A tyrosine on a loop of the target, an ACT domain-containing protein from the Parcubacteria group, is the landmark of the site considered here. The binder is a nanobody, numbered sequentially along its chain rather than by an antibody convention. All structures and binding outcomes are computed, and none has been measured in an assay.

Target: MTASLTIYTENKPAVIARIANLLRKRNISIEAIHADTKKMVARVYGAKASVIEIIAEFKDEHQCENVARQIERLINVLKVNSKIKF

Starting design: QVQLVESGGGLVQAGDSLTLSCAASGRTFSKYNMGWFRQHPGKEREFVASIIKIGGSTYYADSVKGRFTISRDDVKNMVYLQMNSLKPEDTAVYYCAAEELYESDGTLVSEIYWGQGTQVTVSS

In the starting model, binder residues F37, F47, S50 and A97 surround that tyrosine, target Y45. The nanobody's CDR2 loop faces target E10, R73 and I75, while CDR3 lies against the strands bearing target Y8, V44, L78, K79 and N81.

## Variant 1: CDR3 side chains

Once E99D and L108A are made, the binder is predicted to grip the target more loosely than the starting design does. Binder E99 originally rests against target V44, and L108 against target Y8 and K79. Both replacements are shorter and may fall short of these strands, although the variant cannot be placed reliably enough to tell.

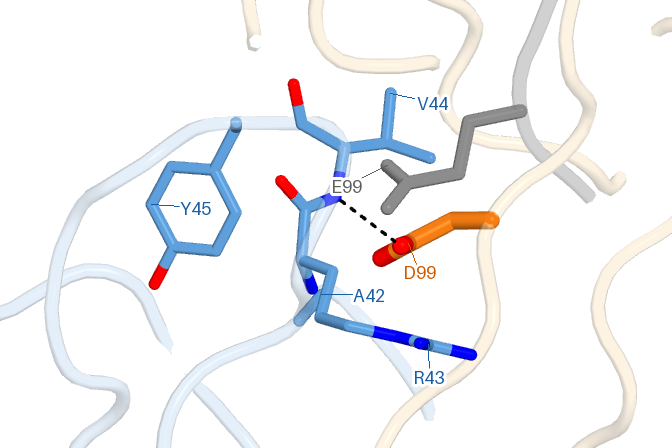
E99D is shown with target V44 and Y45, with the old side chain gray, the new one orange and target residues blue. Only one of the repeated predictions is pictured each time, with dashes for its possible hydrogen bonds; the discussion ignores those that don't recur across predictions.

## Variant 2: Hydrophobic substitutions

As a result of M34L and L108I, predicted affinity roughly holds. In CDR1, L34 only grazes target V44, where methionine had no steady contact. I108 keeps leucine's contacts with target Y8 and K79 and adds M40, suggesting that either hydrophobic shape fits. Binder E99 gains target A42, while binder Y59 loses target A47. Neither edit is kept.

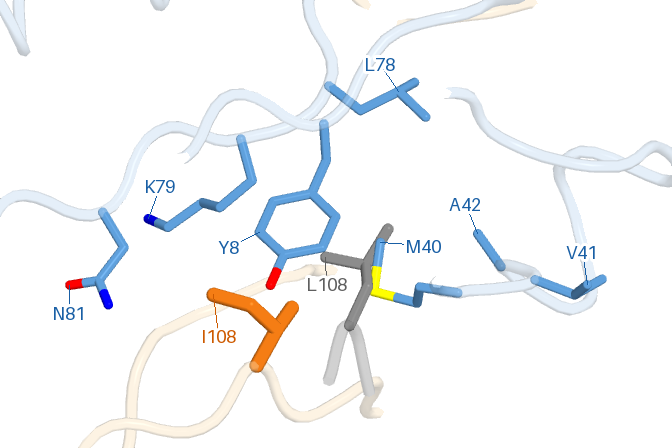
L108I is shown with target Y8, M40 and K79.

## Variant 3: Positions 57, 59 and 102

Relative to the starting design, the combination of S57G, Y59H and Y102G probably binds worse in the model. Binder S57 and Y59 both hydrogen-bond to target E10, whereas Y102 merely brushes target K79. Removing both hydroxyl groups from the glutamate is a plausible cause, but the new pose is too uncertain to confirm it.

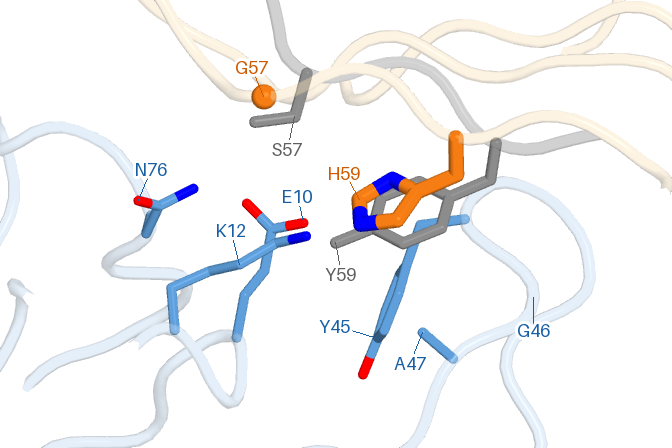
Y59H and S57G are shown with target E10, K12 and A47.

## Variant 4: Positions 59 and 106

Incorporating Y59T and G106V is expected to reduce affinity. Threonine retains a hydroxyl but lacks the reach and ring with which binder Y59 meets target E10 and A47. Valine adds bulk in CDR3 where G106 skims target Y8. Either could be responsible, and no dependable pose emerges.

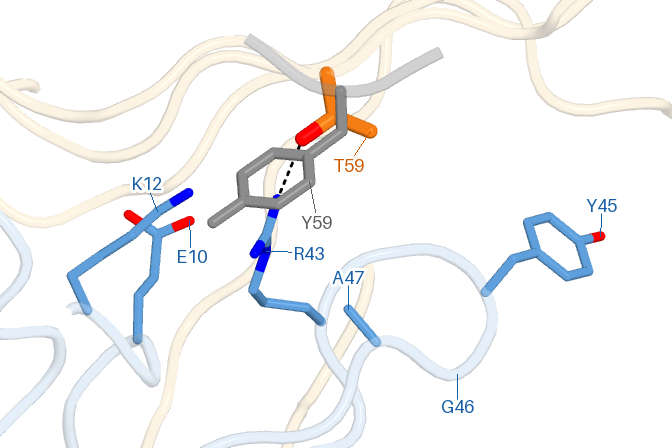
Y59T is shown with target E10, G46 and A47.

## Variant 5: Positions 33, 52 and 106

N33F, I52R and G106F yield a binder that, compared to the starting design, is predicted to grip the target less firmly. Binder N33 has no steady contact, I52 lies against target E10, and G106 sits near target Y8. Arginine could in principle pair with E10, but the three larger side chains may crowd the interface. The binding geometry is unresolved.

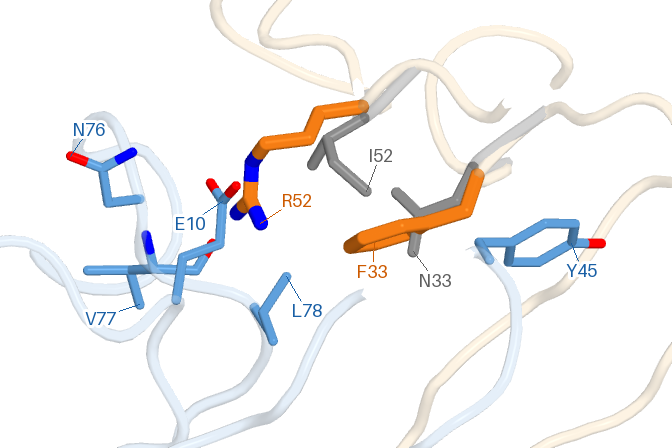
I52R and N33F, laid onto the earlier design's pose, are shown with target E10, Y45 and L78.

## Variant 6: Positions 50 and 107

The modelled interface after S50G and T107L is plausibly about as stable as before. Binder S50 contacts target Y45 and hydrogen-bonds to its backbone, whereas glycine only grazes V44 and Y45. L107 gains a faint contact with target Y8. The serine's hydrogen bond thus appears dispensable, unless the leucine offsets its loss. The edits are not retained.

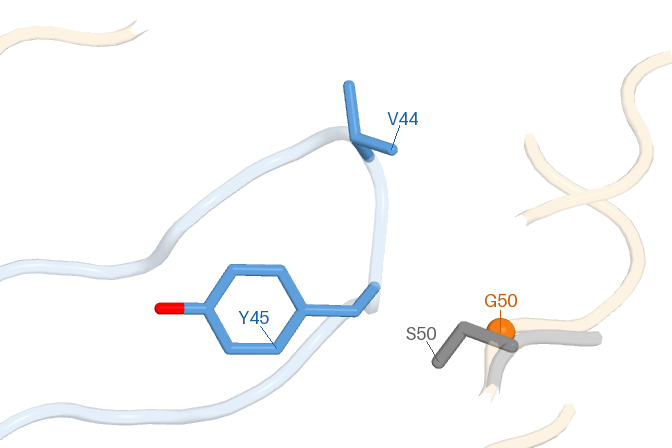
S50G is shown with target V44 and Y45.

## Variant 7: Positions 59, 99 and 110

Once Y59G, E99D and S110L are made, the binder is expected to grip the target far more loosely than the starting design does. The first edit removes the binder tyrosine from target E10 and A47, and the second shortens the side chain facing target V44. Binder S110 has no steady contact to lose. No trustworthy pose is available to apportion the effect.

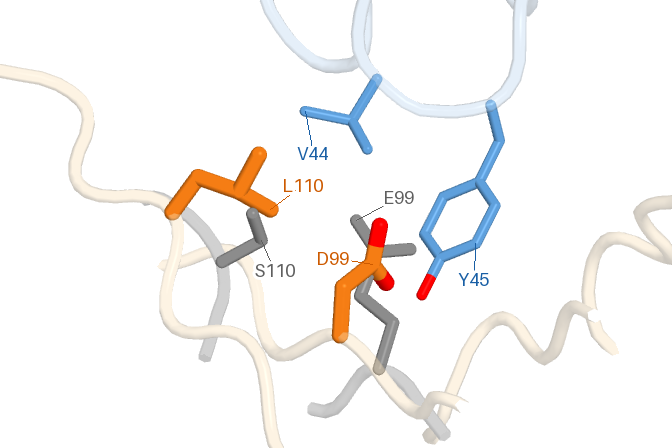
E99D and S110L are shown with target V44 and Y45.

## Variant 8: Positions 50, 102 and 103

As a result of S50N, Y102F and E103Q, predicted affinity decreases. Asparagine may be too large for the place binder S50 occupies against target Y45. The other edits remove a hydroxyl near target K79 and a charge beside target N81. The variant's placement is uncertain, leaving the cause open.

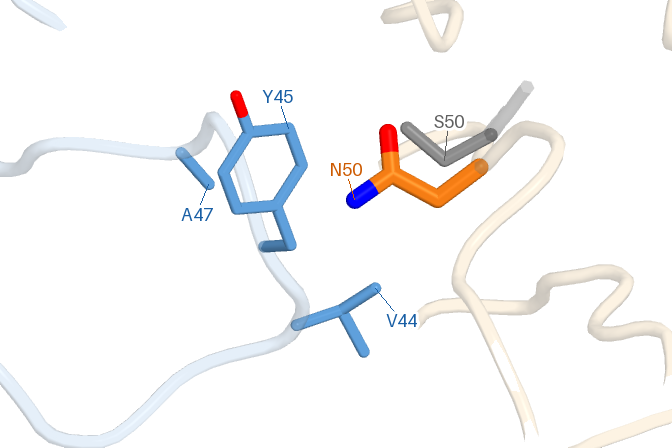
S50N is shown with target V44, Y45 and A47.

## Variant 9: Amide side chains

Relative to the starting design, the pairing of I54N and E99Q is predicted to bind far better. Binder I54 makes only packing contacts, with target R73 and I75. N54 stays against R73 and hydrogen-bonds to the backbone of target E72 and R73. Its neighbor, binder K53, gains hydrogen bonds to the backbone of target E72 and V77, plus contact with L78.

This part of the target is the end of a helix, where exposed carbonyl groups typically welcome hydrogen-bond donors. In CDR3, the neutral Q99 meets target Y45 instead of V44. The two contributions cannot be separated, and both edits are carried forward in the best design so far.

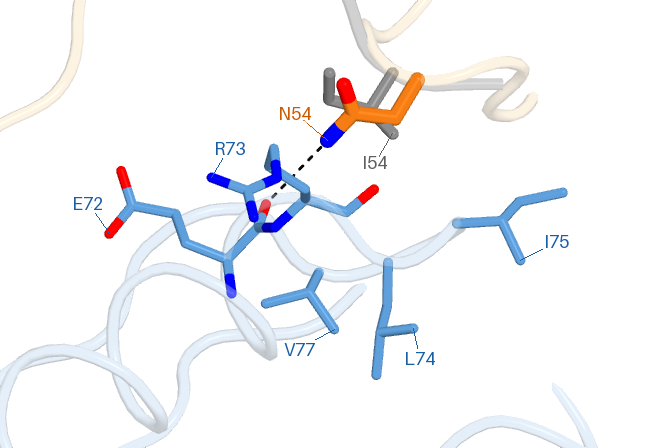
I54N is shown with target E72, R73, L74 and I75.

## Variant 10: Positions 52 and 102

Incorporating I52L and Y102R is not expected to alter affinity appreciably. Binder L52 lies against target E10 as isoleucine does, and R102 remains at the fringe of target K79. Binder K53 gains a hydrogen bond to the backbone of target L78, while binder I112 loses its contact with target Y45. The variant is set aside.

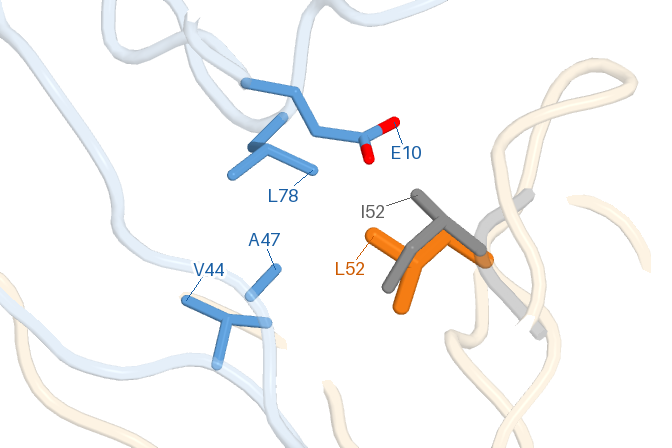
I52L is shown with target E10, V44 and L78.

## Variant 11: Positions 54, 99 and 110

N54S, Q99E and S110N yield a binder that, compared to the best design so far, is predicted to grip the target less firmly. Binder S54, perhaps too short, loses the hydrogen bonds to the backbone of target E72 and R73. Binder E99 returns from target Y45 to V44, and I112 also leaves Y45. N110 adds only a glancing contact with target R43.

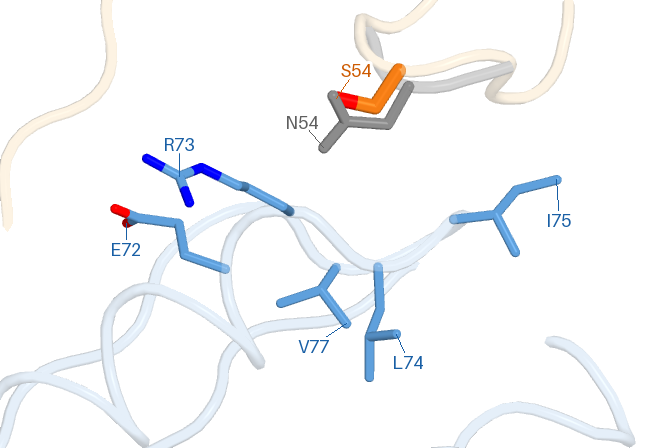
N54S is shown with target E72, R73, L74 and I75.

## Variant 12: Glycines 35 and 55

The modelled interface after G35F and G55S is plausibly much less stable. Both glycines lie close to the target, near Y45 and I75 respectively. Binder F35 now presses against Y45, and S55 hydrogen-bonds to target E10 and contacts N76. Binder K53 and N54 also gain hydrogen bonds.

However, binder S57 loses its backbone hydrogen bond to E10, and I112 loses Y45. The contacts alone do not explain so large a decline, which may reflect strain where glycine left room.

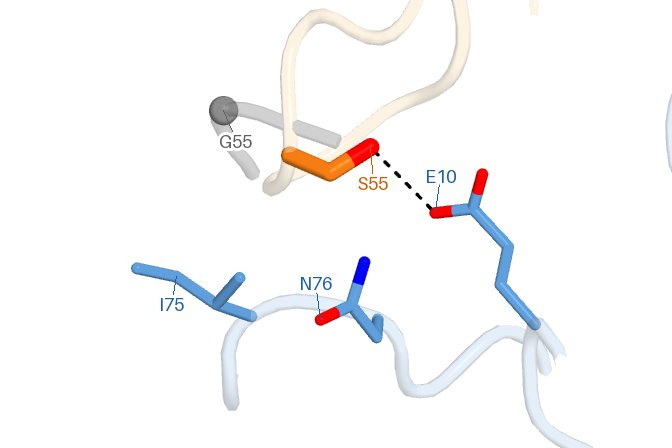
G55S is shown with target E10, I75 and N76.

## Variant 13: Serines 50 and 57

Once S50T and S57Y are made, the binder is predicted to grip the target far more loosely than the best design so far does. Binder T50 still contacts target Y45 but forms no hydrogen bond to its backbone. Y57 keeps the backbone hydrogen bond to target E10, loses the side-chain one, and leans against target K12. Since glycine is tolerated at 50 in variant 6, added bulk or the lost E10 bond is the likelier cause.

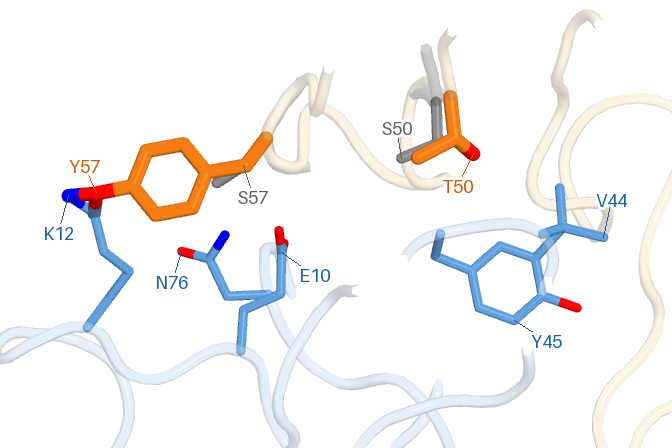
S57Y and S50T are shown with target E10, K12 and Y45.

## Variant 14: Positions 50, 57 and 103

As a result of S50V, S57M and E103M, computed affinity decreases. Each edit preserves contact but removes a side-chain hydrogen bond: V50 to the backbone of target Y45, M57 to target E10, and M103 to target N81. Binder Y59 also loses target G46, and I112 loses Y45. Taken together, hydrophobic contacts appear a poor substitute for these polar ones.

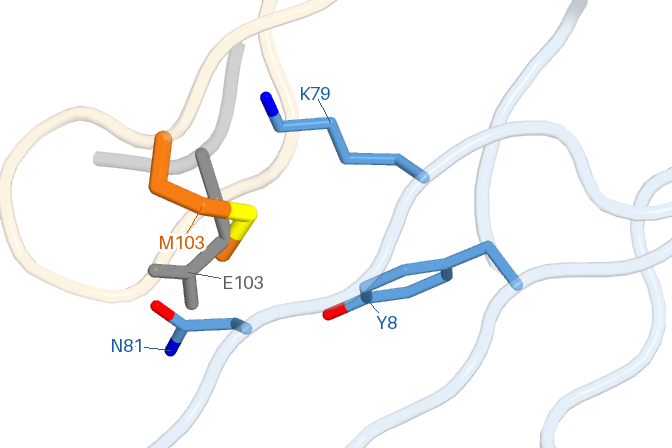
E103M is shown with target Y8, K79 and N81.

## Variant 15: Positions 52, 107 and 112

Relative to the best design so far, the combination of I52L, T107R and I112D probably binds better in the model. Binder D112 replaces a hydrophobic contact with target Y45 by a hydrogen bond, a natural pairing for a carboxylate and a tyrosine hydroxyl. L52 remains against target E10, and R107 only brushes target Y8. Binder K53 gains a hydrogen bond to the backbone of target L78, and Y59 gains packing against E10.

D112 is an attractive explanation, since I52L also appears in the neutral variant 10, but it is not tested alone. All three edits are carried forward.

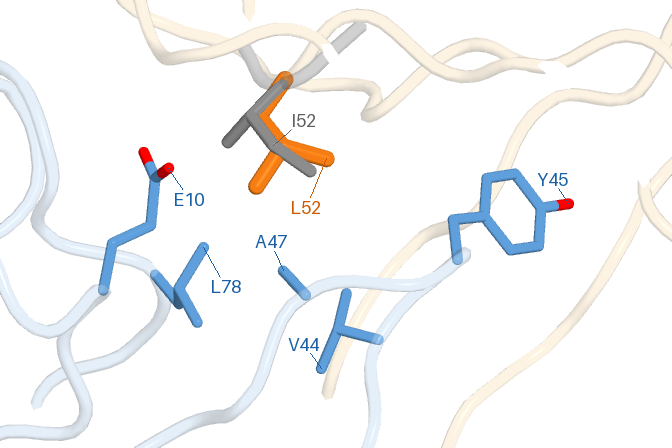
I52L is shown with target E10, V44 and L78.

## Variant 16: Positions 57 and 99

Incorporating S57L and Q99V is expected to reduce affinity sharply. Binder L57 lies against target I75 and N76 and loses both of serine's hydrogen bonds to target E10. Binder Y59 also stops packing against E10. Because V99 still contacts target Y45, the disruption around the glutamate is the more evident explanation.

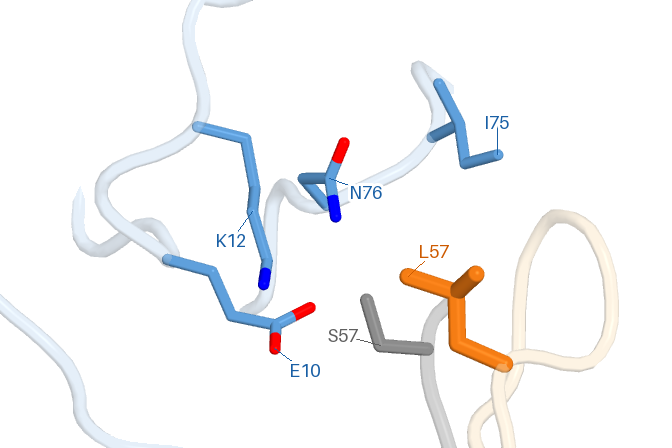
S57L is shown with target E10, I75 and N76.

## Variant 17: Positions 35, 52 and 106

G35Y, L52G and G106T yield a binder that, compared to the best design so far, is predicted to grip the target much less firmly. Tyrosine puts a large ring beside target Y45, and L52G removes the side chain resting against target E10. Threonine may disturb the backbone hydrogen bond that binder G106 now makes to target Y8. Without a reliable pose, these remain inferences.

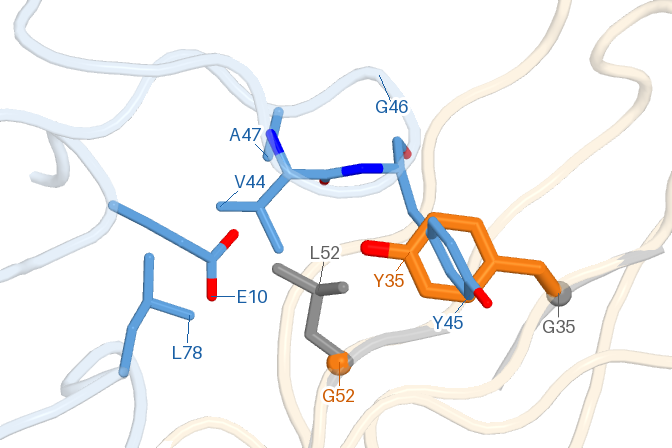
L52G and G35Y, laid onto the earlier design's pose, are shown with target E10 and Y45.

## Variant 18: Positions 54, 55 and 99

The modelled interface after N54S, G55D and Q99L is plausibly far less stable. Binder N54 at this stage hydrogen-bonds to the backbone of target E72, R73 and L74, which serine may not reach. D55 brings a negative charge near target I75 and E10, and L99 replaces the amide beside target Y45. The model does not settle on a credible arrangement.

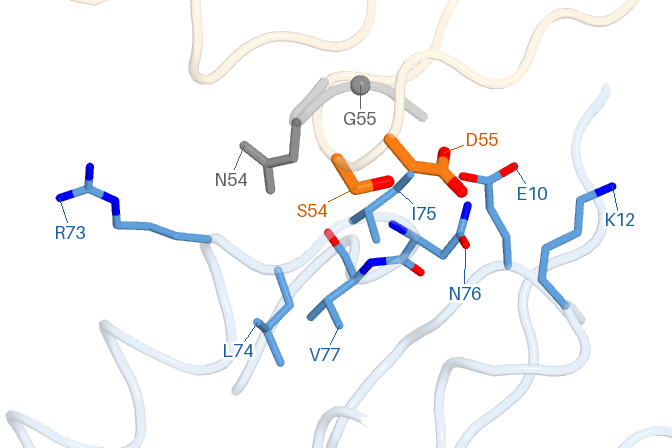
N54S and G55D, laid onto the earlier design's pose, are shown with target E10, R73, L74 and I75.

## Variant 19: Positions 99, 103 and 112

Once Q99E, E103D and D112I are made, the binder is predicted to grip the target far more loosely than the best design so far does. Binder E99 shifts to target V44, while I112 and A97 have no steady contact with Y45. D103 hydrogen-bonds to target Y8 instead of N81.

Binder K53 gains a salt bridge with target E72, its hydrogen bond to the backbone of target V77 passes to N54, and Y59 loses packing against target E10. The gains apparently do not offset the loosened enclosure of Y45.

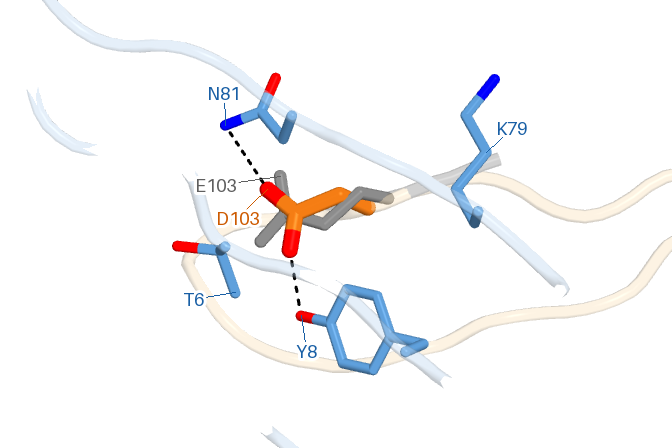
E103D is shown with target Y8, K79 and N81.

## Overall result and requirements of the site

The best design is variant 15, which carries I52L, I54N, E99Q, T107R and I112D. It is predicted to bind far better than the starting design, with moderate confidence in the modelled interface.

Final design: QVQLVESGGGLVQAGDSLTLSCAASGRTFSKYNMGWFRQHPGKEREFVASILKNGGSTYYADSVKGRFTISRDDVKNMVYLQMNSLKPEDTAVYYCAAQELYESDGRLVSEDYWGQGTQVTVSS

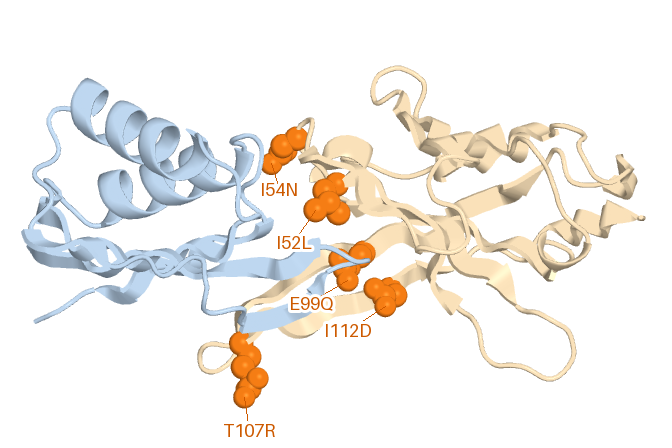
The whole final complex is shown with the target pale blue, the binder pale orange and the side chains that differ from the start as orange spheres.

Because every variant combines edits, preferences at single positions are inferred. Around target Y45, the predictions favor an enclosure of binder F37, F47, A97 and Q99, with D112 as a hydrogen-bond partner. Small residues suit binder positions 35 and 50.

At target E10, they favor the hydroxyl groups of binder S57 and Y59, supported by leucine or isoleucine at 52. At the helix end and loop from target E72 onward, they favor backbone hydrogen bonds from binder K53 and N54, next to glycine at 55. Along the strands bearing target Y8, L78, K79 and N81, they favor hydrophobic residues at binder 101 and 108, glutamate at 103 and glycine at 106.

The predictions disfavor filling the glycine positions 35, 55 and 106, enlarging S50, replacing S57 or Y59, shortening N54, and exchanging Q99 for an acidic or hydrophobic residue. New contacts appear to be of little value when they displace the hydrogen bonds to target E10 or open the enclosure around Y45.